An arginine on one of the target's helices is the landmark of this site, with an aspartate, tyrosines and a lysine close by on the same helix. The target is a heavy metal-responsive transcriptional regulator from Enterobacterales, and the design set against it is a 66-residue minibinder of two helices.

Target sequence: MFRIGELAKLADVTPDTIRYYEKQQMMDHEIRTEGGFRLYSDNDLQRLKFIRHARQLGFTLESIRELLSIRIDPEHHTCQESKSIVQARLSEVEARIQELQIMQRSLQKLNDACCGSAHSSVYCSILEALEQGASSAPSGH

Starting binder sequence: SELSDRILERLREELSKVYYARLAARAAENGGTLSDRDYNEVDDEHDPFFFPVMDRAEAILDRLEQ

Every structure and binding effect described here comes from computation, and none has been measured in a laboratory.

That arginine is the target's R19. In the starting model it forms salt bridges with D43 and D47 on the binder's second helix, which also lays F50 and M54 against the target's Y20 and presents D55 and E58 to the target's K23. The binder's first helix pairs E2 and E9 with the target's R55, and its S16 hydrogen-bonds to the target's T14 and D16. Mutations always refer to the binder, and each mutant is built from and compared with the running best, initially the starting design.

S1->R with E58->R ranks far lower than the start. The binder's S1 only grazes the target's T60, whereas E58 hydrogen-bonds to the target's Y20 and Q24 and forms a salt bridge with its K23. An arginine at 58 would put a positive charge beside that lysine, a plausible cost. However, the mutant has no reliable pose, so its contacts are unknown, and the two mutations cannot be judged separately.

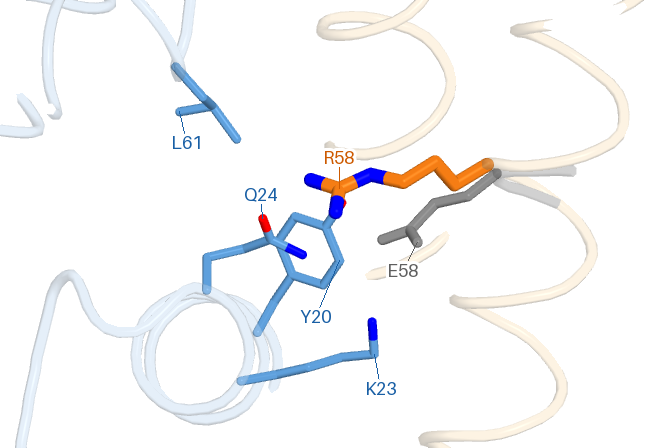
E58->R overlaid on the earlier pose near the target's Y20, K23, Q24 and L61, with the old side chain gray, the new one orange and target residues blue. In every panel, a dashed line is a polar contact in that particular model; the description keeps to bonds found in a majority of the models.

The pair S1->Q and Y39->T is predicted to be very harmful. The binder's Y39 rests against the target's R3, and a short, branched threonine probably cannot cover an arginine as a ring does. This remains an inference, since the first residue changes too and the model cannot place the mutant with confidence.

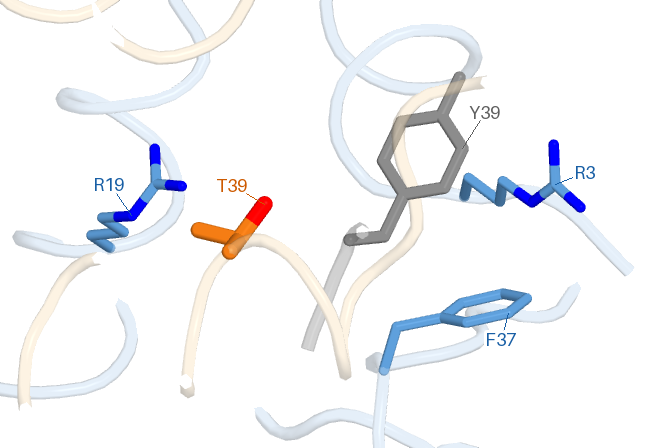
Y39->T superimposed on the earlier pose, with the target's R3, R19 and F37.

With Y20->R alone, predicted affinity falls steeply. The binder's Y20, on the first helix, lies against the target's P15, the kind of ring-on-ring contact that proline often makes with aromatic residues. Arginine replaces that flat face with a flexible, charged chain, which may explain why no dependable pose emerges.

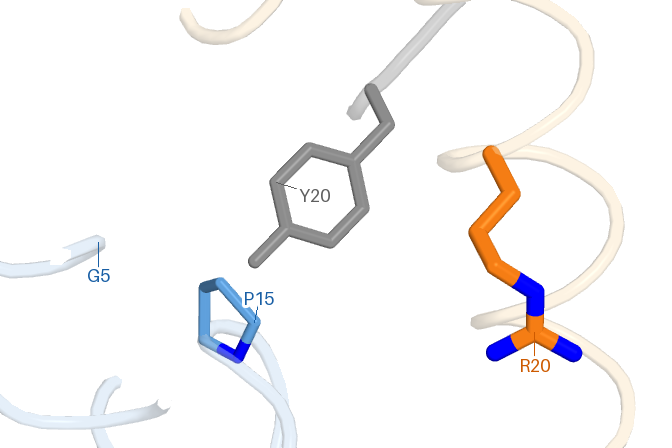
Y20->R beside the target's G5 and P15.

L15->H is far inferior by the score. The binder's L15 has only a glancing contact with the target's D16, and the mutant's placement is uncertain, so the contacts do not account for a loss this large. Leucine favors a helix more than histidine does and may be supporting the binder's own fold.

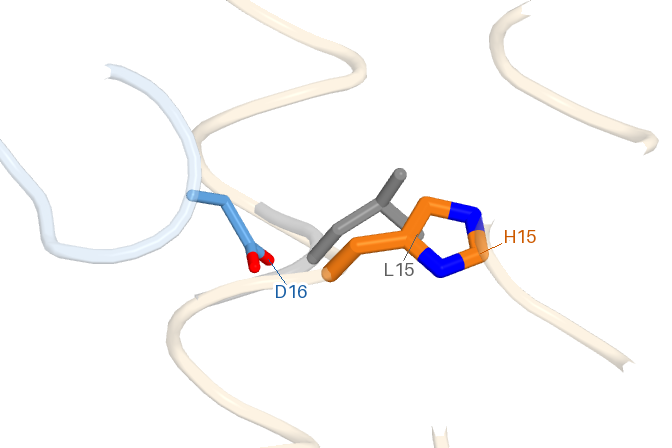
L15->H overlaid on the earlier pose next to the target's D16.

A mutant carrying H46->K and D47->L ranks far below the running best. In the start, the binder's H46 hydrogen-bonds to the target's D16 and leans on its R19, while D47 forms salt bridges with the target's R19 and R38. The mutations remove an acid from between those arginines and add a positive charge nearby. That looks like a poor electrostatic match, although there is no trustworthy pose in which to check it.

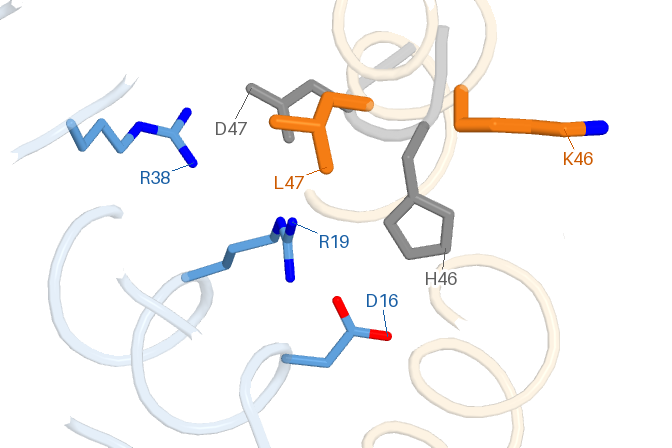
H46->K and D47->L laid onto the earlier pose, with the target's D16, R19 and R38.

Combining E13->M with D47->Y also makes predicted affinity fall sharply. The binder's E13 just brushes the target's T14, so suspicion rests more on position 47, where a bulky neutral ring cannot supply the charge that pairs with the target's R19 and R38. Again the pose is unresolved. Both replacements of D47 fit a need for an acid there, though each comes with a second mutation.

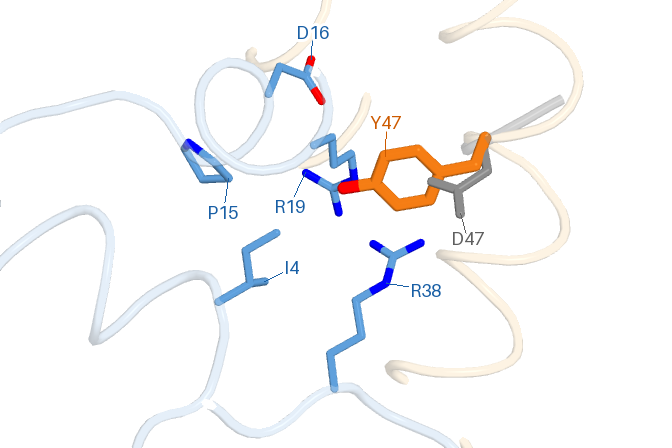
D47->Y superimposed on the earlier pose among the target's I4, P15, D16, R19 and R38.

S1->D together with E13->R is predicted to be strongly harmful. The original binder residues make only marginal contact, with the target's T60 and T14 respectively, and the mutant has no convincing docked position. The contacts offer no explanation for this result.

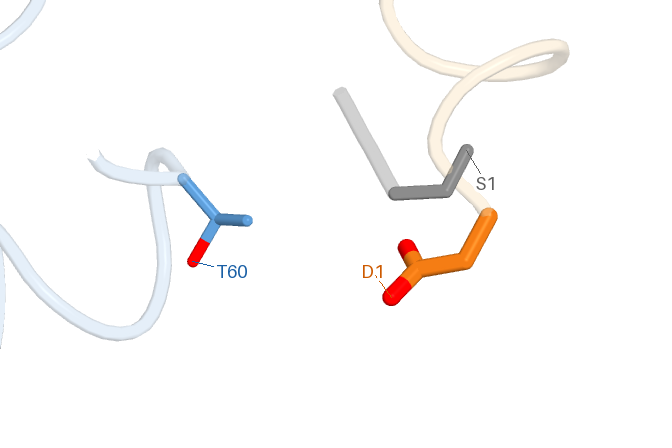
S1->D near the target's T60.

The mutant with F51->D and D55->E is much inferior by the score. The binder's F51 lies along the target's R19 and K23, and D55 forms a salt bridge with that same lysine. The pair gives up an aromatic surface and lengthens the neighboring acid by one carbon. With the mutant's pose undetermined, it is not possible to say whether one change or their combination is responsible.

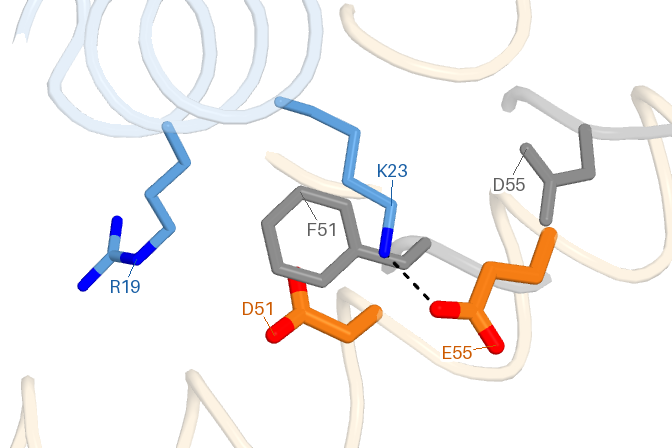
F51->D and D55->E with the target's R19 and K23.

E2->P plus E9->D ranks much lower. Both of these binder glutamates form salt bridges with the target's R55. Proline removes the charge at 2, and aspartate keeps it at 9 with a shorter reach, so the first helix may lose its hold on the arginine. No reliable pose is available to confirm that, and the starting design remains the running best.

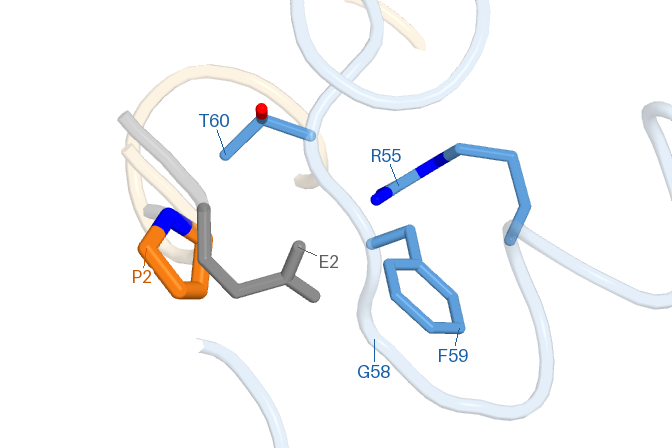
E2->P overlaid on the earlier pose beside the target's R55, G58, F59 and T60.

R12->A with R63->E ranks higher and becomes the running best. The binder's R12 lies against the target's D16 and Y20, whereas the alanine only skims D16, and position 63 makes no lasting target contact with either side chain. The binder shifts on the target: its E9 gains a hydrogen bond to the target's Y21 and packs against R55, and its N40 settles against the target's R3. In exchange, the binder's S16 loses its hydrogen bond to the target's T14, and its Y19 comes away from the target's P15 and R19.

Removing a long side chain may let the first helix seat more comfortably. The pair also makes the binder more negative opposite a site rich in basic residues, so neither mutation can take sole credit.

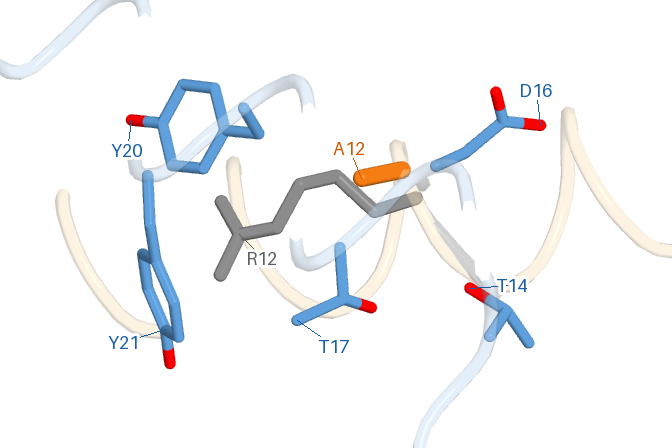
R12->A with the target's T14, D16, T17, Y20 and Y21.

On this new background, E9->S and M54->Y are predicted to be very harmful together. The binder's E9 sits against the target's Y20, Y21 and R55, with a hydrogen bond to Y21 and a salt bridge to R55, and serine retains only the contact with Y20. Tyrosine at 54 keeps the methionine's contact with the target's Y20, adds packing on K23 and hydrogen-bonds to Q24. The pose moves, however, and the binder's E2 loses the target's R55 while its D5 loses a hydrogen bond to the backbone of the target's L61. The loosened first helix seems to outweigh the new contacts.

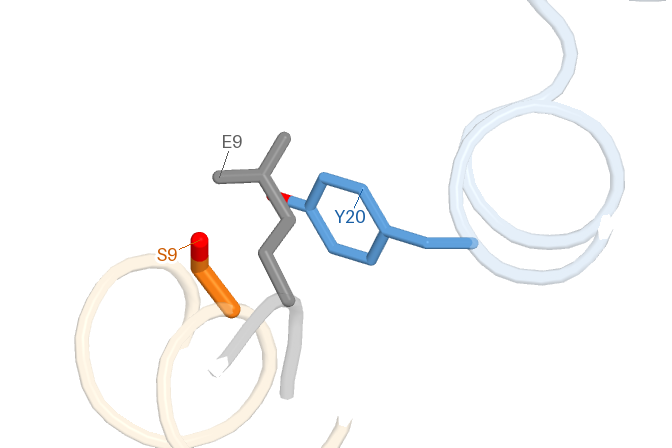
E9->S beside the target's Y20, with the old binder laid onto the new pose.

Predicted affinity falls a long way with E9->P and F51->L. Proline still touches the target's Y20 and R55, but it offers neither the salt bridge nor the hydrogen bond to the target's Y21, and it tends to disrupt a helix. Leucine at 51 keeps no stable contact where the phenylalanine meets the target's R19 and K23. As the pose shifts, the binder's E2 again parts from the target's R55. Either mutation could be costly, but the pattern suggests that E9 helps hold this end of the binder in place.

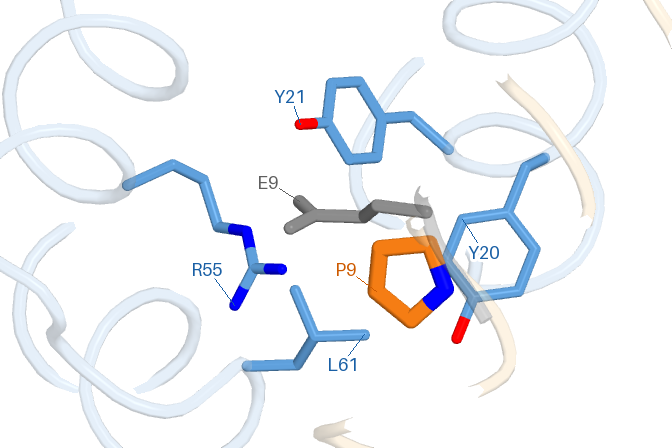
E9->P among the target's Y20, Y21, R55 and L61.

L8->H paired with E58->R is inferior by the score. Histidine preserves the leucine's packing on the target's Y20 and adds a hydrogen bond to it. The binder's E58 by now only grazes the target's Q24, and arginine makes similarly faint contacts with the target's Y20, Q24 and L61. Elsewhere, packing is lost between the binder's S16 and the target's T14, its N40 and the target's R3, and its F50 and the target's R19. These scattered losses may matter more than the added hydrogen bond, though they cannot be traced to one mutation.

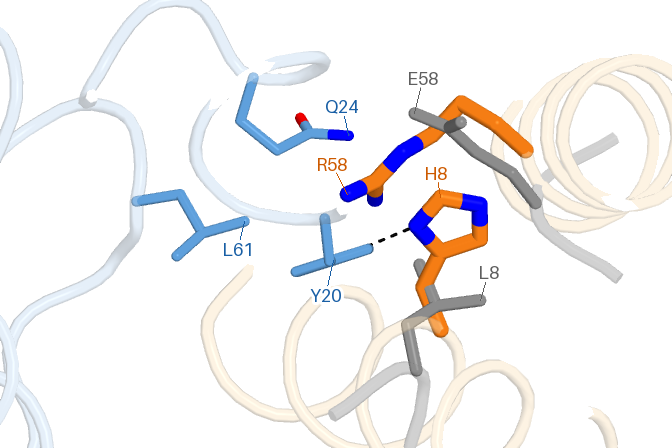
L8->H and E58->R with the target's Y20, Q24 and L61.

E2->D with D43->W is predicted to be helpful, and this mutant takes over as the running best. Aspartate at 2 keeps the salt bridge to the target's R55 while giving up the glutamate's packing on G58 and T60. The binder's D43 has drifted to the edge of contact with the target's R19 and R38, and tryptophan packs against both and reaches the target's I4. The binder's S16 regains its hydrogen bond to the target's T14 and its Y19 returns to the target's P15, although its N40 leaves the target's R3.

A broad indole ring suits the flat faces and aliphatic stems of arginines, as well as a hydrophobic isoleucine. It is the likelier source of the gain, but it is not tested alone.

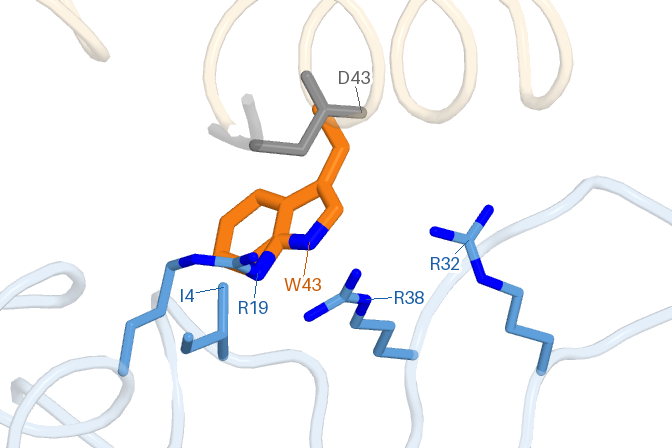
D43->W with the target's I4, R19, R32 and R38.

The single mutation R37->D ranks lower. The binder's R37 has no persistent contact with the target, and aspartate barely reaches the target's F37, so the interface contacts leave the decline unexplained. Evidently, extra negative charge is not rewarded at every position.

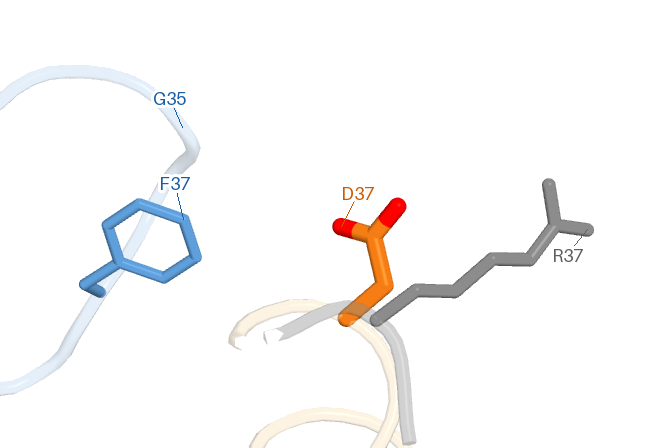
R37->D near the target's G35 and F37.

With F51->I, predicted affinity falls heavily. Isoleucine hardly reaches the target's R19 and K23, against which the phenylalanine packs. Farther away, the binder's Y39 replaces its Y19 on the target's P15, and its D36 loses both a salt bridge to the target's R3 and contact with F37. Like the earlier leucine, isoleucine seems to surrender the ring's reach and offer these basic residues nothing in return.

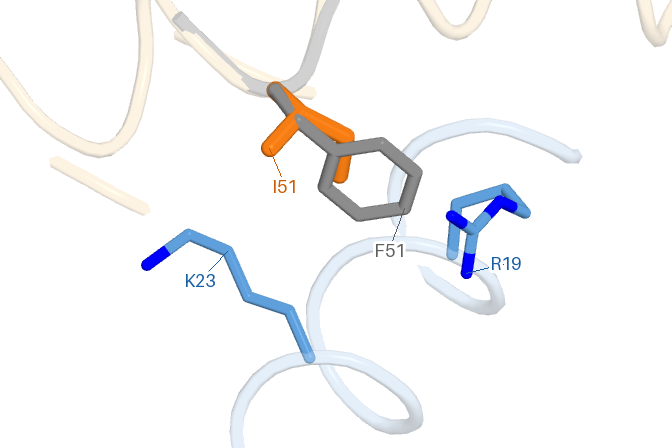
F51->I beside the target's R19 and K23.

D2->Y combined with W43->I is far inferior by the score. Tyrosine at 2 rests on the target's G58, and the salt bridge to the target's R55 is gone. Isoleucine at 43 still packs on the target's I4 and R19 but no longer on R38. Both losses are plausible causes, suggesting that nonpolar contact is a poor substitute for the acid at 2 and that a smaller hydrophobe does only part of the tryptophan's job.

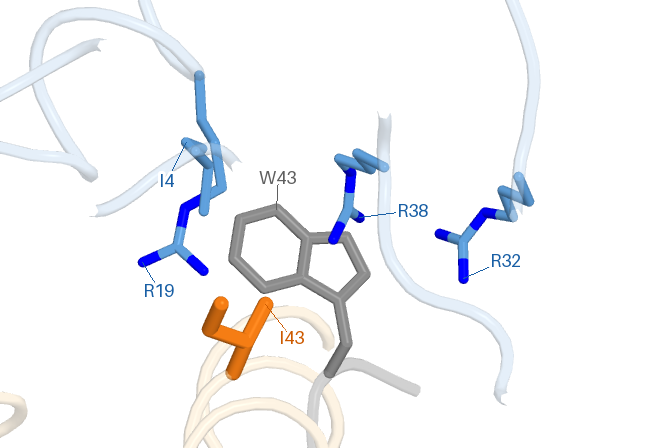
W43->I with the target's I4, R19, R32 and R38.

F51->D, this time alone, ranks higher and is kept. The phenylalanine's packing on the target's R19 and K23 gives way to a salt bridge with K23. Elsewhere, the binder's D2 gains contact with the target's T60, and the backbone of its D5 hydrogen-bonds to the target's Y20. There are apparent costs too: the binder's R6 comes close to the like-charged target R55, its D5 loses the hydrogen bond to the backbone of the target's L61, and its D36 no longer pairs with the target's R3.

Aspartate appears to repay the lost ring with a charge partner for the lysine, which leucine and isoleucine cannot do. The same mutation ranks far lower when accompanied by D55->E in the starting design. Because both the companion mutation and the background differ, D55->E cannot be singled out as the cause.

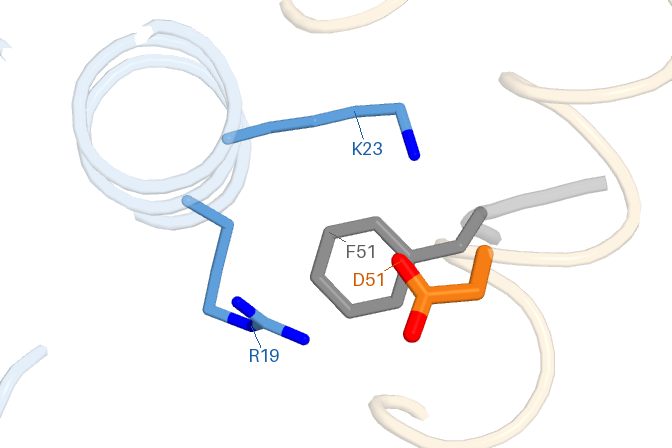
F51->D with the target's R19 and K23.

That mutant is the best design overall, carrying E2->D, R12->A, D43->W, F51->D and R63->E. It ranks far above the start, and its interface is predicted with confidence.

Final binder sequence: SDLSDRILERLAEELSKVYYARLAARAAENGGTLSDRDYNEVWDEHDPFFDPVMDRAEAILDELEQ

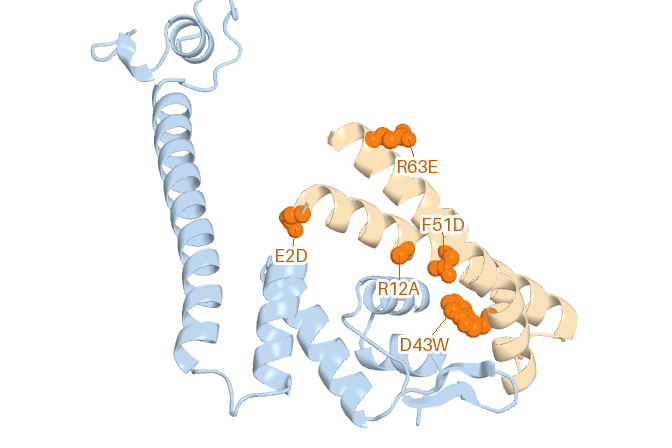
The whole final complex, with the target pale blue, the binder pale orange and the side chains that differ from the start shown as orange spheres.

For this target, the predictions favor acids placed within reach of its basic side chains. On the binder, that means aspartate at 47 for the target's R19 and R38, aspartates at 51 and 55 for its K23, and an acid at 2 with a full-length glutamate at 9 for its R55. The glutamate also hydrogen-bonds to the target's Y21. Between these charged pairs, the favored design sets tryptophan at 43 over the target's I4, P15, D16 and R19, tyrosine at 20 against its P15, and L8, F50 and M54 around its Y20. Near the target's D16, the binder has a small alanine at 12, with S16 and H46 supplying hydrogen bonds.

The predictions argue against branched aliphatic residues at binder position 51, arginine at 20, histidine at 15 and aspartate at 37. On the less direct evidence of paired mutations, they also disfavor removing the acid at 2, 9 or 47, shortening the side chain at 9, replacing the tryptophan at 43 with a smaller hydrophobe, and putting arginine at 58.